The surface covered by the binder was formed largely by loops of the target, a putative NUDIX family hydrolase from Alphaproteobacteria, together with a short stretch of helix and a few strand residues. It combined nonpolar and aromatic side chains with both acidic and basic ones.

Target sequence (possibly a single domain of the protein): MRLQGPNLRMKPEGDDRERLVCGDCGFVVYENPKVIVGAVCTWEDRYLLCRRAIEPRVGFWTMPVGYMELHETTEQGALREVWEEAGVRAEIDALLAIYSIPEISQVHMIYRARMLTPDFAAGPESLEVMLVPWEEIPWEDLAYPNVRWSLEYEREMRGQSGFAPRGRPL

Starting binder, a 71-residue miniprotein: MKDFDKKEQLFLLILPYVIAEPEDLTDERVENLREGFLKQYPDKSEEEFDELIEFAKTDEYEKYIKYINKQ

The two are predicted to dock like this:
Amino acid sequence: MRLQGPNLRMKPEGDDRERLVCGDCGFVVYENPKVIVGAVCTWEDRYLLCRRAIEPRVGFWTMPVGYMELHETTEQGALREVWEEAGVRAEIDALLAIYSIPEISQVHMIYRARMLTPDFAAGPESLEVMLVPWEEIPWEDLAYPNVRWSLEYEREMRGQSGFAPRGRPL
Amino acid sequence: MKDFDKKEQLFLLILPYVIAEPEDLTDERVENLREGFLKQYPDKSEEEFDELIEFAKTDEYEKYIKYINKQ
């Protein structure tokens, strides 16, 4: 007997939607939205940006972000990505934003964090890393719309605490 | 430039989360995108969605994204 693995798109018994199902053993794959974690990191009046080394959007700028991993909190995941992508040690002081993006079935949790030192170093997923003032942010070369939103929200909420996380504006 | 409204422009800006090139727009991915888009924007039609997908496959797409990010 040769097992094919989960390769059938069908509605399992008792379910209200199609799932990926193994035709050999009946195993059902339940897919969930992906969780992305990261942070807008600042040193004084400057913002930490990473230029992407990997697809999609190679060569475009973002704050450090990536998929949440098993067995970590969202804060631990955000700081892990900050370290991995930019070589930065930072402290989170707020949950800045939560973005629900149903078009791609993703949830992005973006923290506000302050860098402990201005030191940084590009990780393997970054072509380069920079600390830039607001006036030098490369707005037209940001990878995704939530990068712009997150930078703008940090600027607006700077010095404030206790606020509810910001959200997708449209 | 193309005359897309703000909701359509945002969708075009979201696509790069999941695609790097037109070949990444498989039938399965397009159907998932359609479901999410029309659920998010129930005032939009299937035809308007299809226009966005076809535009994303053109050479003008990257220039357009850059243009609207400048605004």

All structures and outcomes were predictions, with no measured affinities behind them.

In the starting model, binder helix 1 lay along target Ile101, Ile104, Tyr144, Pro145 and Trp149. Helix 2 reached target Pro102 and Glu103, and helix 4 met target Arg57, Glu140 and Asp141. Each round mutated the best binder so far, termed the template, and was compared with it.

Round 1 introduced L10F/G36V/N69F, and the design ranked lower. In helix 1, Phe10 kept the leucine's contacts with target Pro145, Trp149 and Leu170 and added Ile101 and Arg168. Val36 packed on target Pro102 and Glu103, which the glycine had only grazed. Phe69 spread over target Leu142 to Pro145 but lost the backbone hydrogen bond that Asn69 had made with target Arg148. Binder Phe11, Ile14 and Pro16 each lost a contact, suggesting that the added bulk unsettled helix 1.

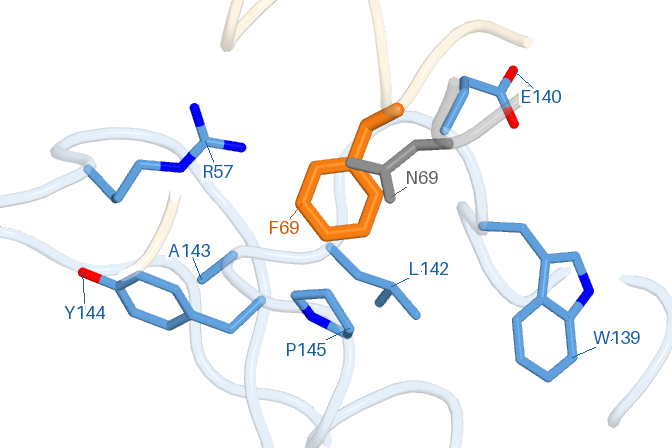
N69F is shown near target Glu140, Tyr144 and Pro145, with the old side chain gray, the new one orange and target residues blue. Each close-up shows one of several predicted models, with close polar atoms joined by dashes; the discussion ignores those that don't recur across predictions.

In round 2, K6I ranked far lower. Lys6, in helix 1, had only brushed target Leu170, yet with isoleucine there the binder could not be placed reliably. So marginal a contact did not explain the result.

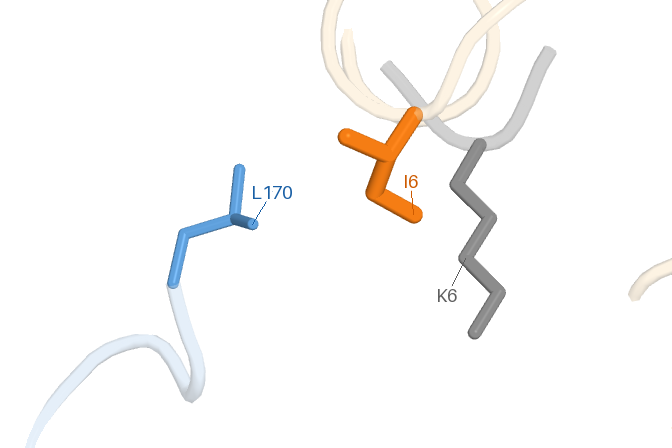
K6I is shown beside target Leu170.

With Y17T/Y41I in round 3, the modelled interface deteriorated. Tyr17 of helix 1 had packed against target Ile101, Ile104, His108 and Tyr144 and hydrogen-bonded to Asn146, while binder Tyr41, in a loop, had hydrogen-bonded to target Arg168. The mutant had no dependable pose. Threonine may have been too short to fill the site at 17, although the two mutations were not separated.

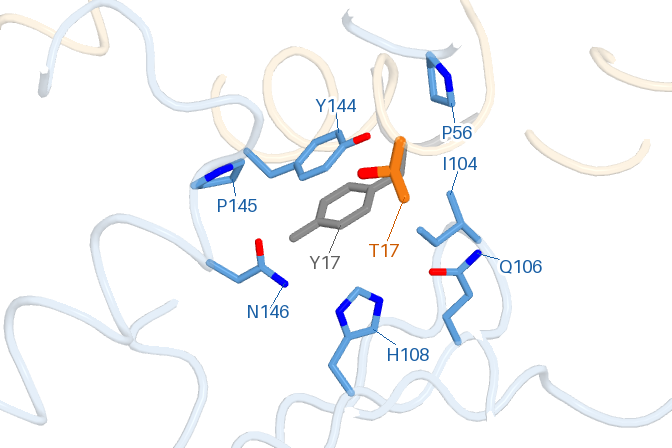
Y17T is shown with target Ile104, His108, Tyr144 and Asn146.

Round 4 tested Y17M alone, which ranked higher and became the template. Met17 retained the packing against target Ile101, Ile104, His108 and Tyr144 without the hydrogen bond to Asn146. That bond was evidently dispensable, and a long, flexible, nonpolar side chain may have fitted the site more easily than a rigid ring.

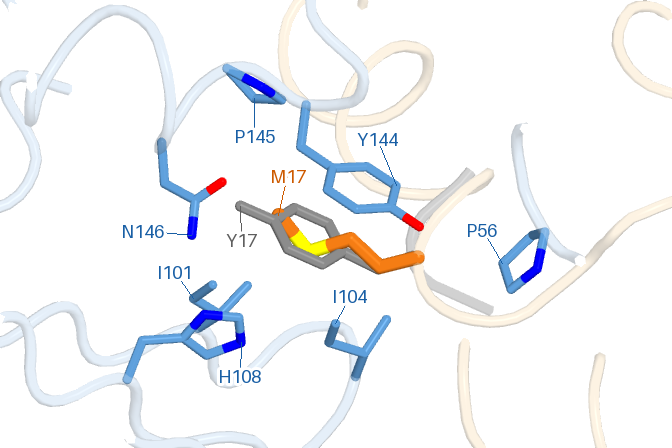
Y17M is shown among target Ile101, Ile104, His108 and Tyr144.

I14D/A20K/I65E, in round 5, caused a large deterioration of the modelled interface, and no reliable pose remained. Binder Ile14 had rested on target Ile101 and Ile104, Ala20 on target Glu55 and Pro56, and Ile65 only lightly on target Arg57. All became charged. Burying aspartate against the target isoleucines was a plausible cost, though not an isolated one.

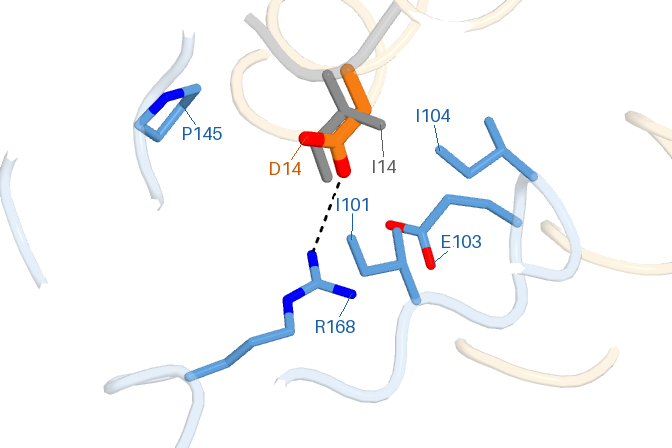
I14D is shown with target Ile101, Glu103 and Ile104.

Round 6 brought D3K/P16T; the modelled interface improved, and both mutations entered the template. Loop position 3 had no stable target contact before or after. In helix 1, Thr16 packed on target Arg57 as the proline had, and added a hydrogen bond to the backbone of target Ala143. Binder Ile14 gained contact with target Glu103, while Met17 lost target His108. The new hydrogen bond, which a proline side chain cannot make, was the likeliest benefit, but a contribution from Lys3 was not excluded.

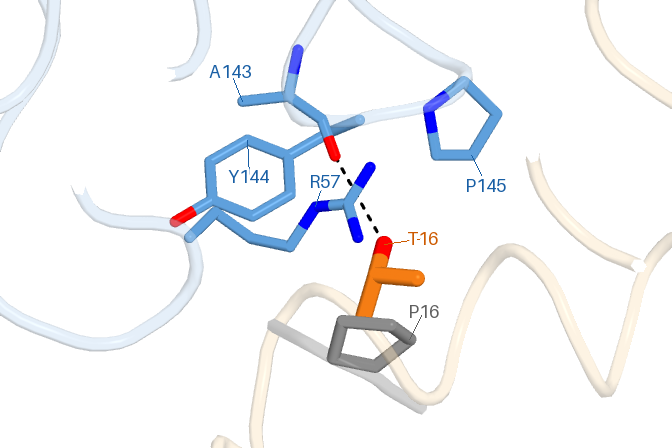
P16T is shown beside target Arg57, Ala143 and Tyr144.

In round 7, E48D left the ranking essentially unchanged and was not retained. Neither acidic side chain at this helix 3 position made steady contact with the target.

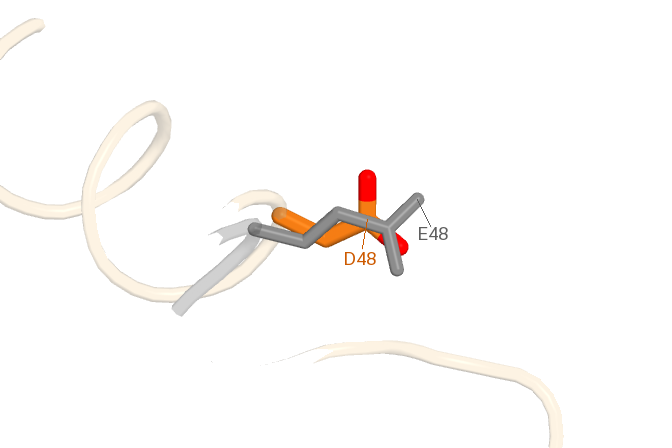
E48D is shown, with no target residue near enough to be drawn.

The round 8 design, L10F/F11L, ranked below the template. Phe10 added target Arg168 and Pro169 to the leucine's contacts with Trp149 and Leu170, and Leu11 packed on target Glu103 as the phenylalanine had. Binder Leu33 also reached Glu103, but Gln40 lost its packing on target Pro102 and Glu103, and Tyr41 its hydrogen bond to Glu103. These losses may have outweighed the gains at position 10.

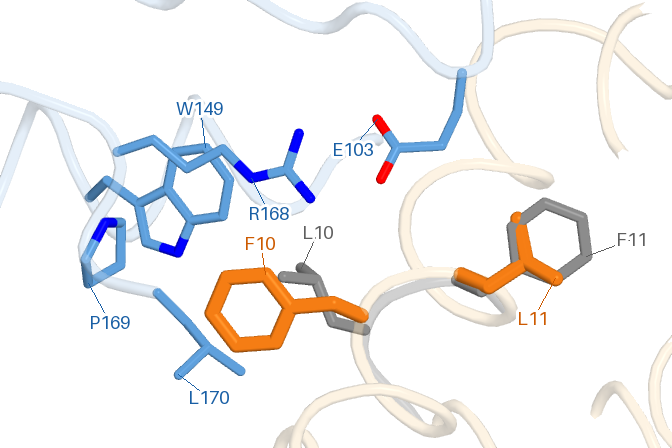
L10F/F11L is shown with target Glu103, Trp149, Arg168 and Leu170.

L13M/E62D/K66R ranked about level with the template in round 9 and was set aside. Met13, like the leucine, packed on target Pro145, and Asp62 preserved the salt bridge to target Arg57. Arg66 packed on target Glu140 in place of the lysine's salt bridge to Asp141, while binder Asn69 gained packing and a hydrogen bond at Glu140. Each substitution conserved charge or nonpolar character, consistent with the neutral result.

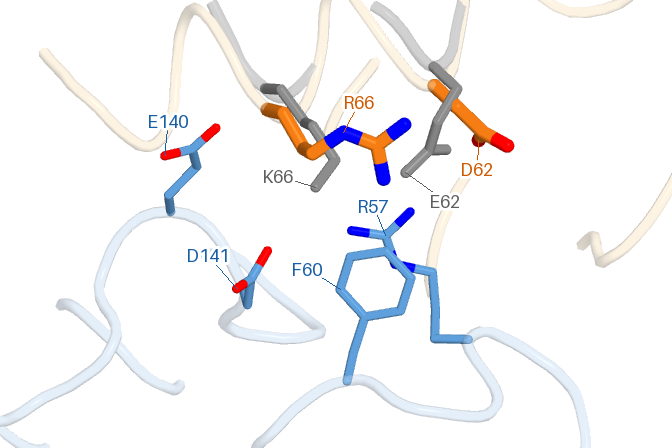
K66R and E62D are shown with target Arg57, Phe60, Glu140 and Asp141.

Round 10 combined A20I/F37L/Y41S, and the modelled interface deteriorated sharply. Ile20 met the same target residues as the alanine, Glu55 and Pro56, and position 37 in helix 2 still only skimmed target Glu103. Ser41 lost the tyrosine's packing on Glu103 and its hydrogen bonds to target Glu103 and Arg168, and binder Gln40 also left Glu103. The cost could not be apportioned between these losses and possible crowding at position 20.

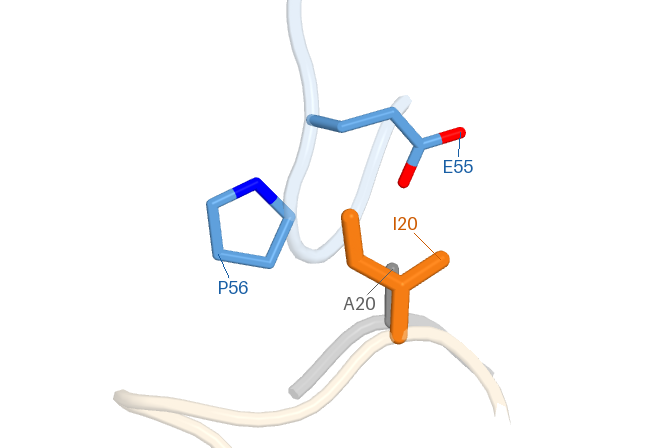
A20I is shown against target Glu55 and Pro56.

In round 11, F11E/L33I/E62R ranked far lower. Glu11 lost the phenylalanine's packing on target Glu103, and Arg62 replaced a salt bridge with a positive charge close to target Arg57. Position 33 remained marginal to the interface. Binder Phe37 gained packing on Glu103, but Ile14 lost target Ile104 and Asp24 approached the like-charged target Glu55. Electrostatic repulsion probably contributed.

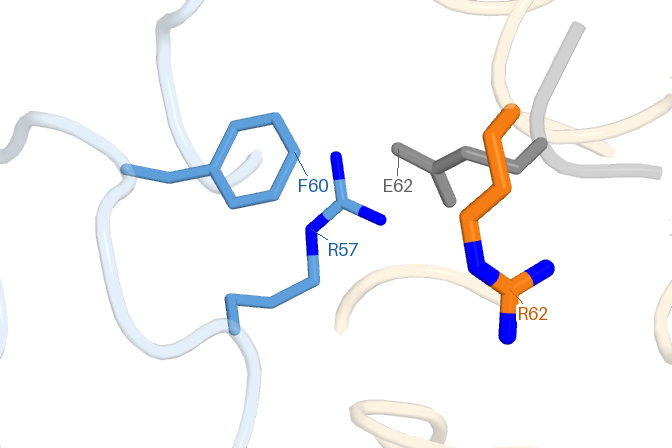
E62R is shown near target Arg57 and Phe60.

A large drop in rank followed K7R/T16Y in round 12. Position 7 only brushed target Leu170 with either side chain. Tyr16 packed on and hydrogen-bonded to target Arg57, as binder Ile19 also gained a backbone hydrogen bond there, but the bond to target Ala143 disappeared. Binder Met17 lost target Asn146, and Ala20 lost target Glu55 and Pro56. The large ring may have displaced this end of helix 1.

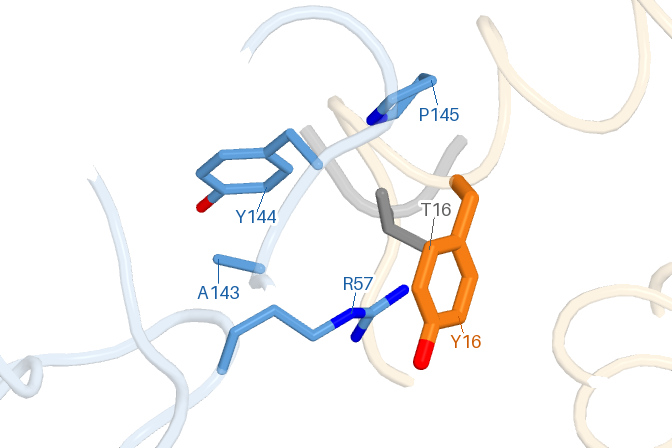
T16Y is shown with target Arg57, Ala143 and Tyr144.

Round 13, A20L/I65F/N69G, markedly worsened the modelled interface. Leu20 reached no target residue beyond the alanine's Glu55 and Pro56. In helix 4, Phe65 gained a backbone hydrogen bond with target Arg57, whereas Gly69 lost the one with target Arg148. Although binder Leu10 gained target Pro145, Thr16 lost its bond to target Ala143 and Met17 lost target Pro145 and Asn146. Helix 1 appeared to have shifted, with no single mutation identifiable as the cause.

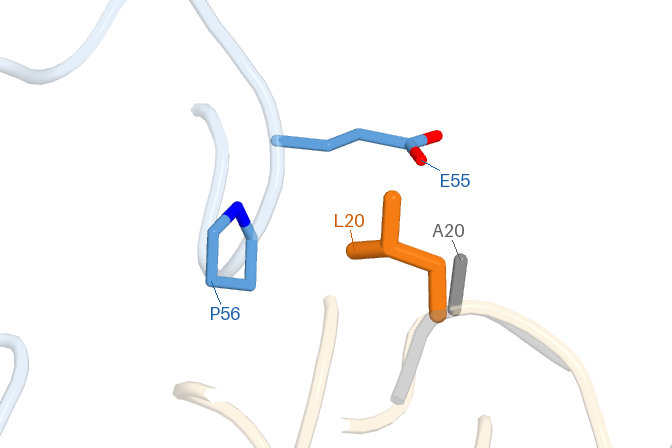
A20L is shown with target Glu55 and Pro56, the old binder being superposed on the new pose.

L10F/I65M, tested in round 14, ranked far below the template. Phe10 added target Arg168 to the existing contacts with Trp149 and Leu170, while Met65 lost the isoleucine's slight contact with target Arg57. Binder Ile14 came away from target Ile104. As in rounds 1 and 8, broader contact at position 10 coincided with losses elsewhere, suggesting that the ring was a poor fit.

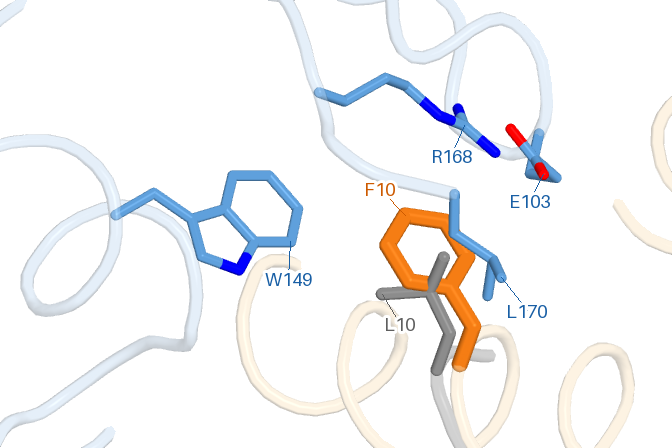
L10F is shown with target Trp149, Arg168 and Leu170.

In round 15, the single mutation F11K made the modelled interface deteriorate severely. Phe11 had packed on target Glu103, and although lysine might have paired with that carboxylate, no trustworthy pose emerged. Together with the leucine and glutamate variants, this suggested that a large nonpolar surface mattered more here than charge.

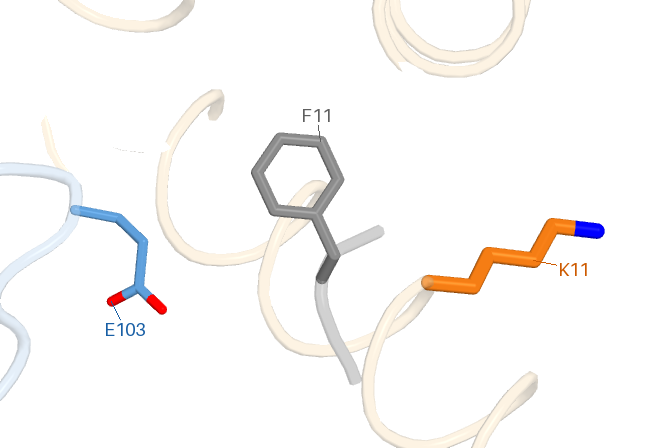
F11K is shown beside target Glu103.

T16E/I65Q ranked lower in round 16. Glu16 formed a salt bridge with target Arg57 and packed on Tyr144, but gave up the hydrogen bond to target Ala143. Binder Glu62 lost its own bridge to Arg57, so one ion pair seemingly just replaced another. Gln65 lost the isoleucine's light contact with Arg57, and binder Tyr41 left target Glu103, while Leu10 gained target Pro145.

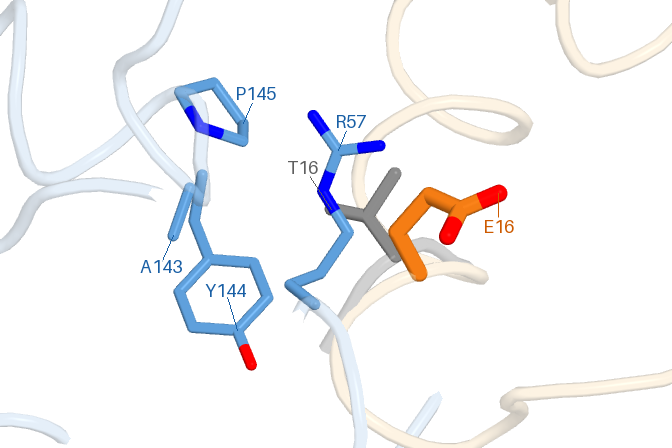
T16E is shown with target Arg57, Ala143 and Tyr144.

Round 17 introduced Y41Q/K66R/I68L, which improved the modelled interface and became the template. Gln41 relinquished the tyrosine's contacts with target Glu103 and Arg168, showing that they were not essential. Arg66 exchanged the salt bridge to target Asp141 for glancing contacts with Phe60, Glu140 and Asp141, and position 68 stayed clear of the target. Binder Gln40 lost target Glu103 and Met17 lost target Asn146, but Asn69 gained packing on target Glu140 and a hydrogen bond to its backbone. Because the same gain had accompanied no change in rank in round 9, the contacts did not fully explain the improvement.

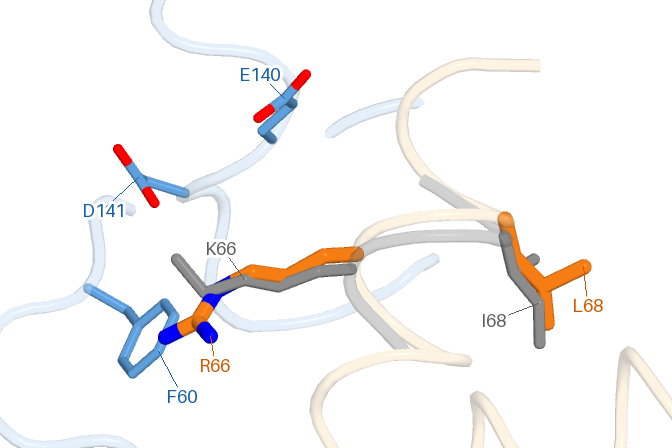
K66R and I68L are shown with target Phe60, Glu140 and Asp141.

With V18A/F37I in round 18, the design ranked much lower. Ala18, in helix 1, scarcely reached target Ile104, on which the valine had packed, and Ile37 lost the phenylalanine's faint contact with target Glu103. Binder Glu21 also came near the like-charged target Glu55. Thinner nonpolar cover of Ile104 was a plausible cause, though F37I may have contributed.

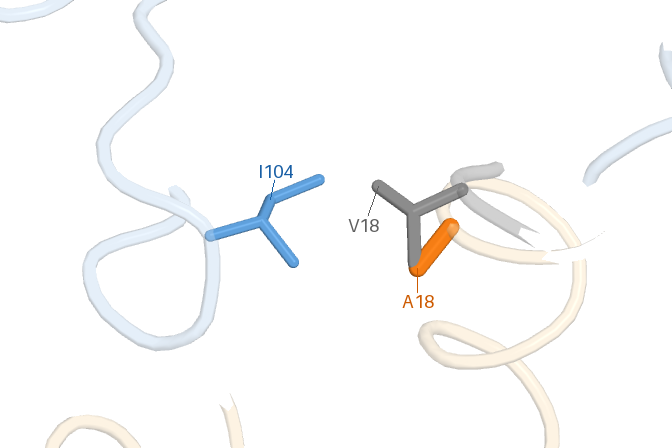
V18A is shown beside target Ile104.

The best design overall came from round 17 and carried D3K/P16T/Y17M/Y41Q/K66R/I68L. It ranked far higher than the starting binder, and its interface was predicted with confidence.

Final binder sequence: MKKFDKKEQLFLLILTMVIAEPEDLTDERVENLREGFLKQQPDKSEEEFDELIEFAKTDEYEKYIRYLNKQ

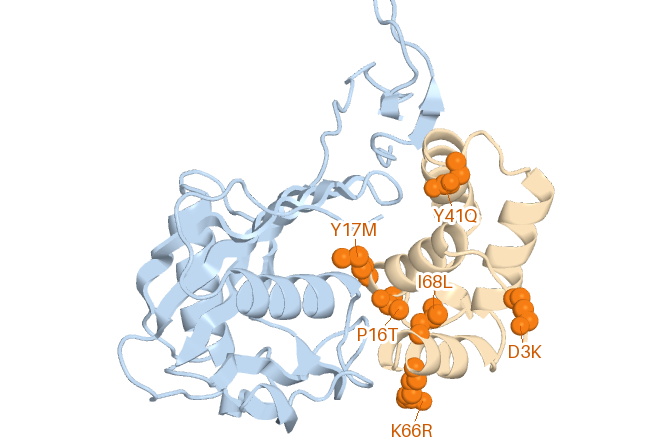
The final complex is shown with the target pale blue, the binder pale orange and the side chains that differ from the start as orange spheres.

Overall, the predictions favored a nonpolar face on binder helix 1. Its center comprised Ile14, Met17 and Val18 over the target patch around Ile104, with flexible methionine preferred to tyrosine at 17. Alongside, Leu10 covered target Trp149 and Leu170, Phe11 lay on target Glu103, and Leu13 met target Pro145, where methionine also appeared acceptable. At the edge, the models favored a small hydrogen-bonding residue at 16 for the backbone of target Ala143, alanine at 20 against target Glu55 and Pro56, an acidic residue at 62 for target Arg57, and asparagine at 69 near target Glu140 and Arg148.

The predictions disfavored lysine at 11 and isoleucine at 6, each tested alone. On evidence from combined mutations only, they also disfavored acidic residues at 11 or 14, arginine at 62, alanine at 18, and bulkier side chains at 10, 16 or 20. Added local contacts repeatedly failed to raise the rank when the rest of the binder lost its fit to the target.